Reading a Nanobody Interface on an Entamoeba Proteasome Subunit

The target is a proteasome endopeptidase complex protein from Entamoeba, and the sequence used here may be one domain of it. Proteasomes are the large barrel-shaped assemblies in which cells break down proteins. The target chain reads: MEFTHNAYQPISLGTTIIGVVYNGGVLLGADGRTSMGSIVVNRCKNKIRMVSDSIGMCTAGTAAHSETIGDYVKHALRMYTAQTGEEPTVLAAATSIKNIIYGNKSFLSSSVVCGGYDPVNGATLYRILQSGAMKQDDICVGGSGSTYIWGYCDAHFKKNMTFEEAKQFIVTAVSLAIYRDGSSGGIIHTVNITAEGVQSEFITGDKVPVPQN

The site is built mostly from strands. One stretch runs from Ile48 to Ser52, and another includes His189, Val191 and the run from Gly197 to Phe202. Around these lie the loop residues Lys45, Asn46, Asp53, Glu87 and Glu196, and the helix residues Lys74 and Arg78. The surface is therefore mixed: nonpolar patches at Met50, Val191 and Val198, basic groups at Arg49 and Lys74, and acidic groups at Asp53, Glu196 and Glu201.

The binder is a nanobody, a single antibody domain that reaches its target mainly through three loops, CDR1, CDR2 and CDR3. Numbering runs sequentially along each chain, not by an antibody scheme. The first incumbent is: QVQLQESGGGLVQAGGSLRLSCAASEHTSSIRDAGWFRQAPGKEREFVAAINLDVDYEYYADSVKGRFTISRDNAKRTQYLQMSSLKPEDTAVYYCAAARGGVFYRKAETYDYWGQGTQVTVSS

Computed backbone of the complex, before any changes:
């Protein structure tokens, strides 16, 4: 599989992606462009995509790469379900992403977070590096904005968070990355993945207090 | 105020096809979730299909997978449910639903806006 651009893109601004396992599922988070009032985020491509009923991925890179990887993985997992009658595991989805990245590493984004729920392993989360290396963890961060938030994540992440704690943790972490990147009033996309369903929300970063030094 | 109106229901023989349409009275960029539910007489309203634009994904109930396809035309402010290989057990009133986000796609109570319903009857 090969990826190409129809036109050269300018240098993109920072991207922050994050995922955590909490006591009810997986919560994925990413930064986005600001929208005000009832205005929709125009021309913004979602950095978080679902690739199966219960598995999502966050991509740090161009929107075109995110769409192409997502479409390919979604198709592969739909074929798997059609042939076996079973929903794919998060590990299977992460492995599919790893194989695509490994086969195209000169052209693709450097960071993917894949997470979700399956009945075999429950809520799980993987980070896939540009090299194709894959690691399971309870917290995964990526993108250029991740360099701003490692201290916060080390200090505040804990196992067995409630949904509300996990949401506050992700919203705060992404807000710090947006603030330190110089973007005020940024938008945060969260996707909550549980055994009972998937919920997507957009949250303005200015509604979360930024810690003072 | 968003108002939803279904059309395209009717009587069809088993094995046939129908396409349901759901038009919104106004387009707002804040509507990010669209869904279809159905209710047969004496039964609870059940999930059929949903599309979430935020995560670019389509969800289907197991009973309709491979036979029904949900889609949306943002320019026309219309969502569609293409139904094929219809069975008598698909007979129900079909409702379209929409939300500004934050839904659990299978849970009717999480949707903000609803249509009045359109009857689909599949004869054997």
């Amino acid at each position: 599989m090969e990826f190409t651009h129809n036109a050269y893109q300018p240098i993109s601004l920072g991207t922050t992606i994050i995922g955590v396992v909490y006591n009810g599922g997986v919560l994925l988070g990413a930064d986005g462009r600001t929208s005000m009032g009832s205005i929709v985020v125009n021309r913004c491509k979602n950095k978080i995509r679902m690739v199966s009923d219960s598995i999502g991925m966050c991509t740090a890179g161009t929107a075109a790469h995110s769409e192409t990887i997502g479409d390919y993985v979604k198709h592969a997992l739909r074929m798997y379900t059609a042939q076996t009658g079973e929903e794919p595991t998060v590990l299977a989805a992460a492995t599919s992403i790893k194989n695509i990245i490994y086969g195209n590493k000169s052209f693709l984004s450097s960071s993917v977070v894949c997470g979700g729920y399956d009945p075999v392993n429950g809520a799980t989360l993987y980070r896939i590096l540009q090299s194709g290396a894959m690691k399971q963890d309870d917290i995964c961060v990526g993108g250029s904005g991740s360099t701003y938030i490692w201290g916060y994540c080390d200090a505040h992440f804990k196992k067995n968070m409630t949904f509300e704690e996990a949401k506050q943790f992700i919203v705060t972490a992404v807000s710090l990355a947006i603030y330190r990147d110089g973007s005020s009033g940024g938008i945060i996309h969260t996707v909550n993945i549980t055994a009972e369903g998937v919920q997507s929300e957009f949250i303005t970063g200015d509604k979360v207090p930024v810690p003072q030094n | 105020q968003v108002q939803l109106q279904e059309s395209g229901g009717g009587l069809v023989q088993a094995g046939g096809s129908l396409r349901l349409s759901c038009a919104a009275s106004e387009h707002t960029s804040s509507i990010r979730d669209a869904g279809w539910f159905r209710q047969a007489p004496g039964k609870e309203r059940e999930f059929v299909a949903a599309i979430n634009l935020d995560v670019d994904y389509e969800y289907y109930a197991d009973s309709v997978k491979g036979r029904f396809t949900i889609s949306r035309d943002n320019a026309k402010r219309t969502q569609y449910l293409q139904m094929s290989s219809l069975k008598p057990e698909d007979t129900a009133v079909y409702y379209c639903a929409a939300a500004r986000g934050g839904v659990f796609y299978r849970k009717a109570e999480t949707y903000d806006y609803w249509g009045q319903g359109t009857q689909v009857t599949v004869s054997s």

All structures and outcomes here are computed, not measured, and whether any of these designs binds in reality is unknown.

In the starting model, CDR2 does much of the work. Binder Val55 lies against target Arg49, Met50 and Val191, and binder Tyr57 reaches target Asp53. In CDR3, binder Phe104 covers target Gly197, Val198 and Gln199, while binder Lys107 forms a salt bridge with target Glu196. Each candidate below is compared with the incumbent of its moment.

The first candidate carries two mutations, aspartate 54 to serine in CDR2 and phenylalanine 104 to leucine in CDR3. Together they are computed to be neutral, and the incumbent stays. Asp54 had a hydrogen bond to target Ser200 and touched target Phe202; Ser54 keeps only the second contact. Leu104 still meets target Gln199 but gives up Gly197 and Val198. The lost contacts would suggest a penalty, so they do not explain the result.

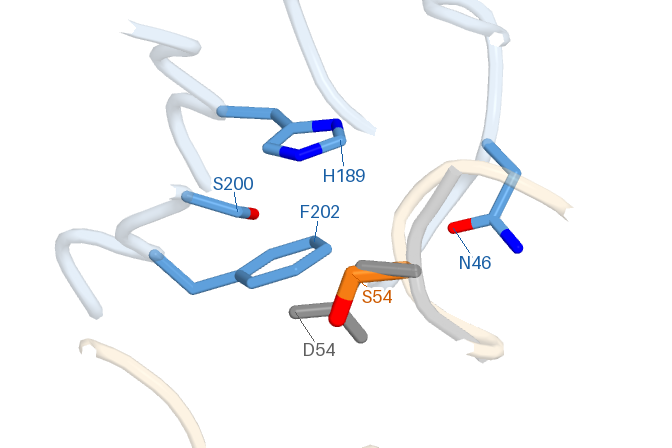
Aspartate 54 to serine, with the old side chain in gray, the new one in orange and target residues Asn46, His189, Ser200 and Phe202 in blue. These views use one predicted model apiece and draw its polar contacts as dashes; the description keeps to bonds found in a majority of the models.

Next comes glycine 101 to aspartate, in CDR3. It is computed to be strongly unfavorable, and the incumbent stays. Gly101 has only a marginal contact with target Ser200, and the model with Asp101 does not settle into a reliable placement. A plausible inference is that a larger, charged side chain is hard to fit where glycine had none.

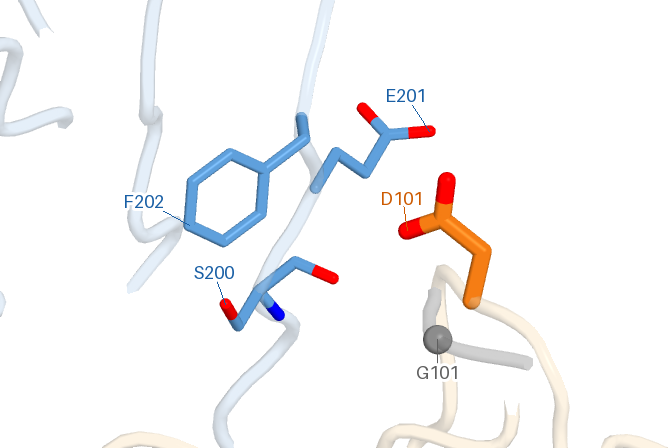
Glycine 101 to aspartate, laid onto the earlier design's pose, near target residues Ser200, Glu201 and Phe202.

The following candidate pairs valine 55 to isoleucine in CDR2 with phenylalanine 104 to glycine in CDR3. The pair is computed to be strongly unfavorable and is dropped. Val55 had its nonpolar contacts and a backbone-to-backbone hydrogen bond with target Met50, and Phe104 covered target Gly197, Val198 and Gln199. Neither replacement has a trustworthy position in the model. Glycine brings no side chain to cover that surface, which may contribute, but the pair hides each mutation's share.

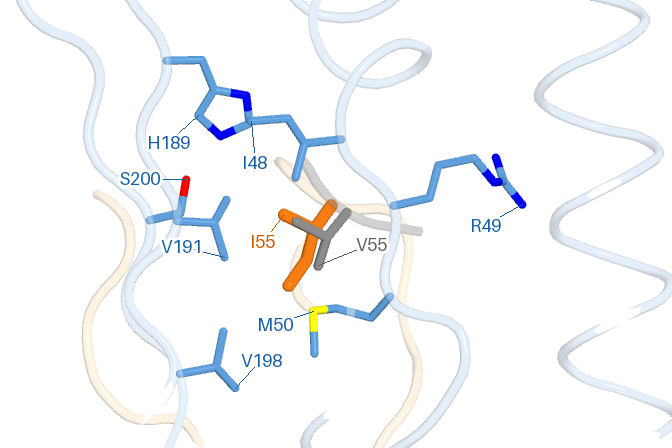
Valine 55 to isoleucine, with target residues Ile48, Arg49, Met50, His189, Val191, Val198 and Ser200.

In CDR1, serine 29 to leucine is computed to be neutral, so the incumbent is unchanged. Ser29 has no steady contact with the target, and Leu29 comes only marginally near target Ser38. Elsewhere, binder Arg32 gains a contact with target Val41. The likely reading is that this position sits at the edge of the interface, where side chain identity matters little.

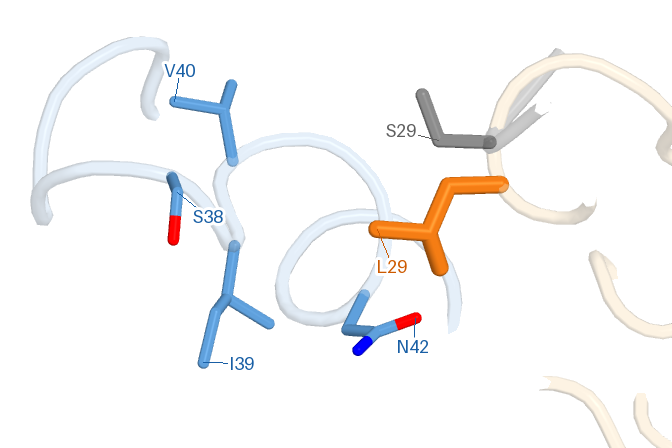
Serine 29 to leucine, with target residues Ser38, Ile39, Val40 and Asn42.

Two CDR2 mutations come together in the next candidate, leucine 53 to phenylalanine and tyrosine 57 to threonine. They are computed to be strongly unfavorable, and the incumbent holds. Leu53 makes no steady contact, whereas Tyr57 touches target Met50, Ser52 and Asp53 and hydrogen-bonds to both the backbone and the side chain of Asp53. Neither new residue is placed reliably. Threonine is too small to replace tyrosine's aromatic surface, a probable factor, though phenylalanine 53 cannot be cleared of blame.

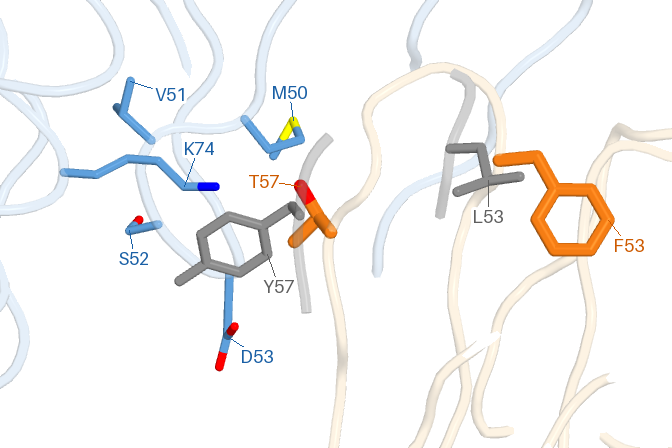
Tyrosine 57 to threonine and leucine 53 to phenylalanine, with target residues Met50, Val51, Ser52, Asp53 and Lys74.

Another pair follows: leucine 53 to glycine in CDR2 and glycine 102 to aspartate in CDR3. It is computed to be strongly unfavorable and is not carried forward. Position 53 has no steady contact before or after. Gly102 had backbone hydrogen bonds with target Gln199 and Ser200; these disappear, and Asp102 sits close to target Glu201, which has the same charge. Binder Asp56 also loses its contact with target Arg49, and binder Lys107 its salt bridge with target Glu196. Repulsion between the two acids is a reasonable inference, but the mutations were not separated.

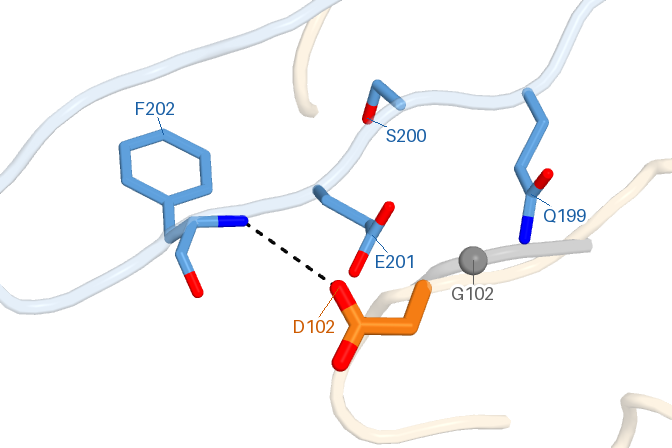
Glycine 102 to aspartate, with target residues Gln199, Ser200, Glu201 and Phe202.

Now a single CDR2 mutation, aspartate 56 to tyrosine. It is computed to be favorable, and the candidate becomes the incumbent. Asp56 had salt bridges with target Arg49 and Lys74 but lay near the like-charged target Asp71. Tyr56 gives up those salt bridges, rests against target Asn46 and Arg49, and hydrogen-bonds to the backbone of Asn46. The binder's own backbone hydrogen bond to Lys74 remains. Tyrosine's larger surface, together with its ability to hydrogen-bond, may outweigh the lost charge pairing.

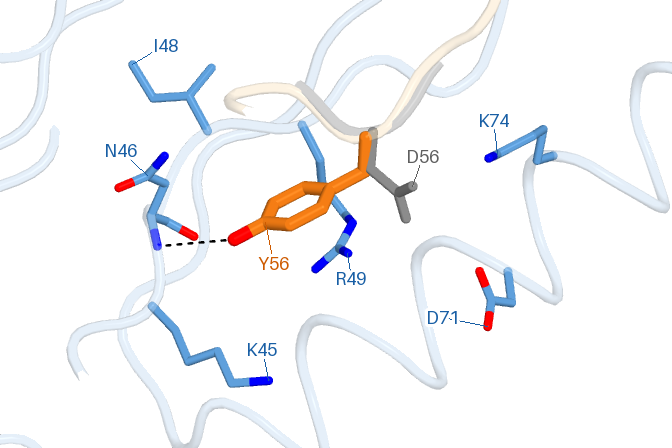
Aspartate 56 to tyrosine, with target residues Lys45, Asn46, Ile48, Arg49, Asp71 and Lys74.

With tyrosine 56 in place, the next candidate adds arginine 32 to threonine in CDR1 and valine 55 to asparagine in CDR2. The pair is computed to be strongly unfavorable, so the incumbent remains. Arg32 had touched target Phe202, and Val55 had met target Met50 through both side chain contact and a backbone pairing. Neither replacement is modelled with confidence. Polar asparagine is a poor match for a nonpolar contact, which may matter here, but threonine 32 could share the cost.

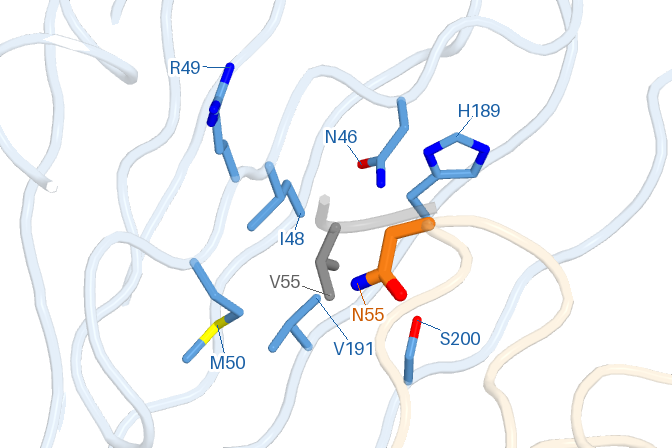
Valine 55 to asparagine, with target residues Asn46, Ile48, Arg49, Met50, His189, Val191 and Ser200.

Phenylalanine 104 to tyrosine, in CDR3, is computed to be unfavorable, though less severely than the pair before it. The incumbent stays. Tyr104 keeps the contacts with target Gly197, Val198 and Gln199 and even adds hydrogen bonds to target Asn192 and Gln199. Binder Asp54 and Val55 gain contacts as well, while binder Tyr105 loses target Val198. On contacts alone this looks like an improvement, so the contacts do not explain the penalty. A possible cost is placing a polar hydroxyl where phenylalanine had none.

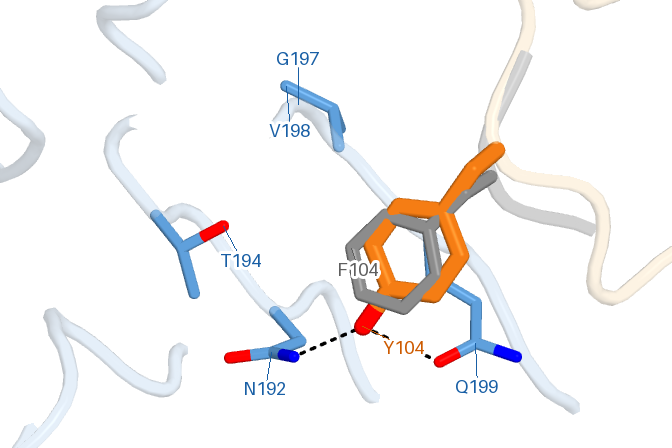
Phenylalanine 104 to tyrosine, with target residues Asn192, Thr194, Gly197, Val198 and Gln199.

Back in CDR1, aspartate 33 to glutamine is computed to be favorable, and the incumbent now carries glutamine 33 along with tyrosine 56. Asp33 had only a slight contact with target Ser200, and Gln33 has no steady one. The changes lie elsewhere: binder Asn52 and Asp54 both gain hydrogen bonds to Ser200, while binder Gly102 loses its backbone hydrogen bond to target Gln199 and Tyr105 loses Val198. With gains and losses mixed, the contacts leave the cause open.

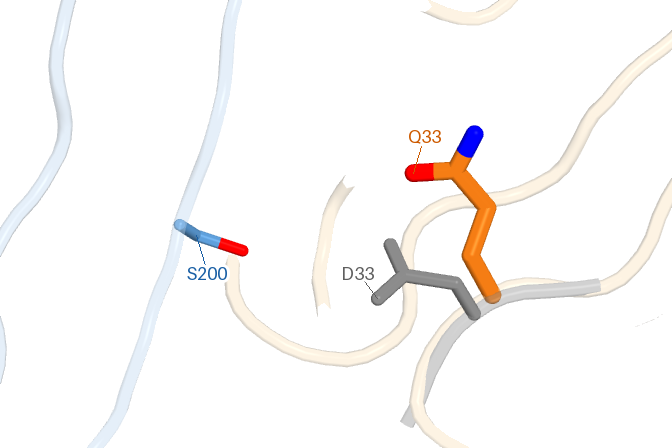
Aspartate 33 to glutamine, with target residue Ser200.

Position 101 returns with glycine 101 to arginine. On this incumbent it is computed to be strongly unfavorable and is rejected. Gly101 again has only a faint contact with target Ser200, and Arg101 finds no dependable placement. Since aspartate also fared badly here, the sign of the charge cannot be the whole story; the added bulk is a likelier common factor.

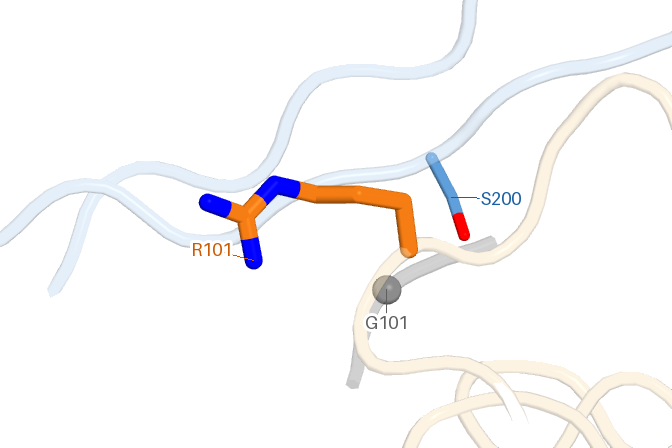
Glycine 101 to arginine, laid onto the earlier design's pose, near target residue Ser200.

Aspartate 54 to asparagine changes little in size but removes a charge. It is computed to be strongly unfavorable, and the incumbent stands. Asp54 hydrogen-bonds to target Ser200, touches Ser200 and Phe202, and makes a backbone hydrogen bond to target Asn46. Asn54 is not placed reliably. Losing the charge is a tempting explanation, yet uncharged serine was neutral here alongside leucine 104, so the reason stays unsettled.

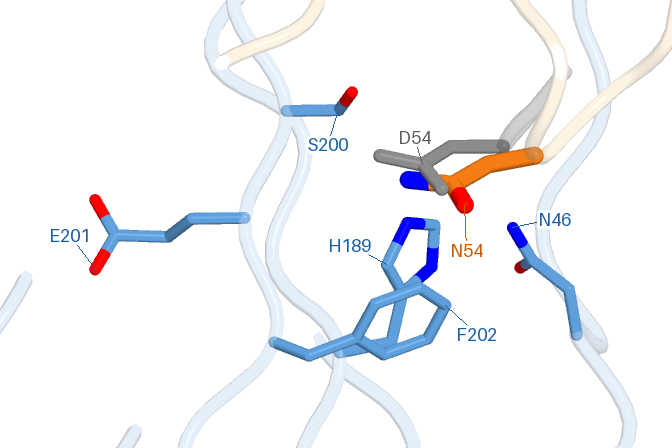
Aspartate 54 to asparagine, laid onto the earlier design's pose, with target residues Asn46, His189, Ser200, Glu201 and Phe202.

The next candidate combines two CDR3 mutations, glycine 101 to arginine and tyrosine 105 to tryptophan. Together they are computed to be favorable, and both join the incumbent. Arg101 now forms a salt bridge with target Glu201, a sensible pairing of opposite charges. Trp105 lies against target Asp53, which Tyr105 had only grazed. Arginine 101 alone was strongly unfavorable, so its benefit appears to depend on its partner; tryptophan 105 was never tried alone.

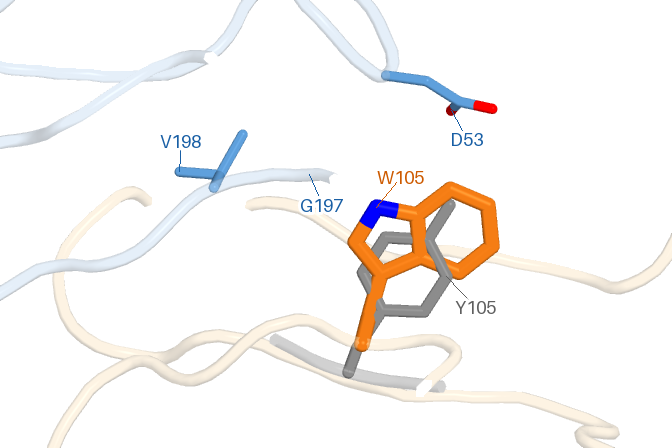
Tyrosine 105 to tryptophan, with target residues Asp53, Gly197 and Val198.

On this incumbent, valine 55 to leucine is computed to be neutral and is not adopted. Leu55 keeps target Met50 and Val191 and adds Ile48, but loses Arg49 and the backbone pairing with Met50. Binder Asp54 also loses its hydrogen bond to and contact with target Ser200, while Arg101 gains contact with Glu201. One nonpolar side chain may simply stand in for another.

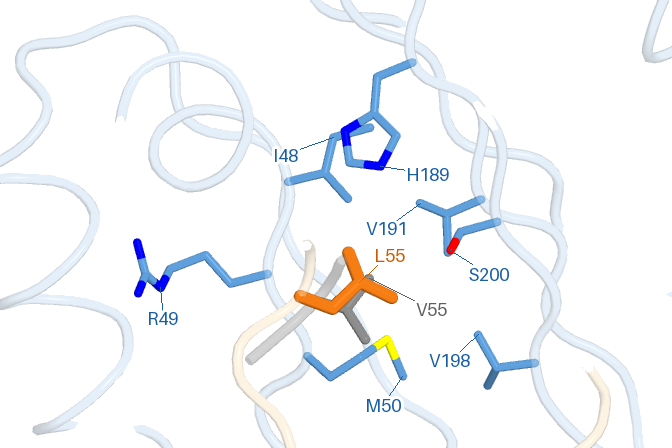
Valine 55 to leucine, with target residues Ile48, Arg49, Met50, His189, Val191, Val198 and Ser200.

The following candidate changes two neighbors in CDR2, tyrosine 56 to leucine and tyrosine 57 to leucine. The pair is computed to be strongly unfavorable, and the incumbent is kept. Leu56 loses all steady contact, including that with target Asn46 and Arg49. Leu57 still touches target Met50 and Asp53 but drops its hydrogen bonds to Asp53. Binder Val55 also loses its backbone pairing with Met50, and Arg101 comes near the like-charged target Lys167. Leucine cannot form tyrosine's side chain hydrogen bonds, a likely factor, though the two positions are not separated.

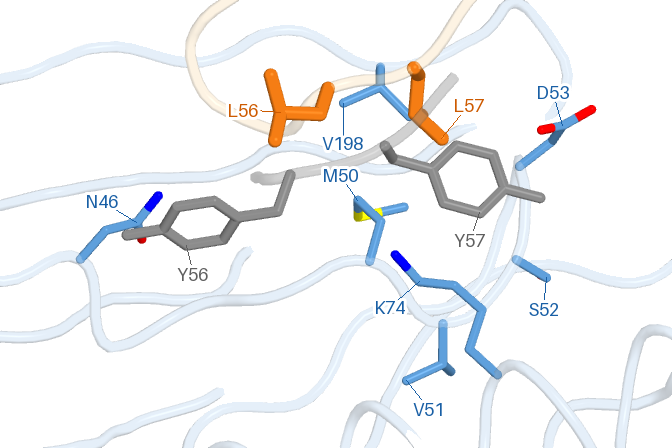
Tyrosine 57 to leucine and tyrosine 56 to leucine, with target residues Asn46, Met50, Val51, Ser52, Asp53, Lys74 and Val198.

That closes the series. The overall best carries glutamine 33, tyrosine 56, arginine 101 and tryptophan 105, and is computed to be far more favorable than the starting design: QVQLQESGGGLVQAGGSLRLSCAASEHTSSIRQAGWFRQAPGKEREFVAAINLDVYYEYYADSVKGRFTISRDNAKRTQYLQMSSLKPEDTAVYYCAAARRGVFWRKAETYDYWGQGTQVTVSS

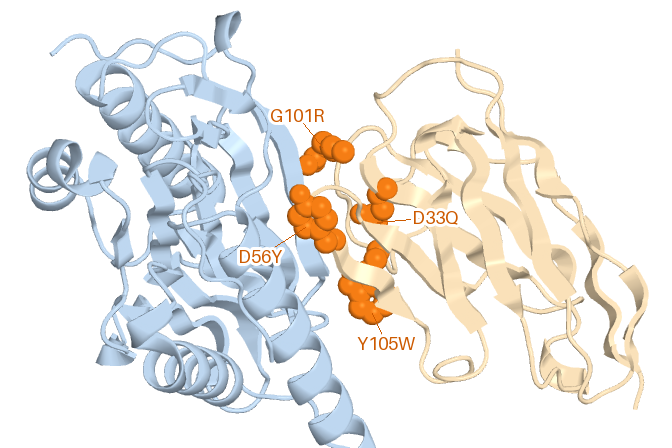
The whole final complex, with the target in pale blue, the binder in pale orange and the side chains that differ from the start as orange spheres.

What, then, does this target want from a binder? The predictions favor a CDR2 centered on positions 54 to 57. Position 55 suits a nonpolar side chain against target Met50 and Val191: valine and leucine are comparable, while asparagine failed only in company. Position 56 favors tyrosine over aspartate, near target Asn46 and Arg49. Tyrosine 57 looks valuable for reaching target Asp53, although both of its replacements came with a second mutation. Aspartate 54 is best kept, since asparagine is strongly unfavorable by itself, even if serine was tolerated in a pair.

In CDR3, the predictions favor phenylalanine at 104 over tyrosine, with leucine tolerated in a pair. Arginine 101 is favored only together with tryptophan 105. Glycine 102 is the safer choice, and acidic side chains at 101 or 102, near target Ser200 and Glu201, are best avoided. Lysine 107 pairs with target Glu196 in the final model, but was never varied. In CDR1, glutamine 33 is favored for reasons the contacts leave unclear, position 29 is permissive, and the role of arginine 32 is unresolved. The broader lesson is that a mutation's predicted value depends on its neighbors, and a longer list of contacts does not guarantee a better candidate.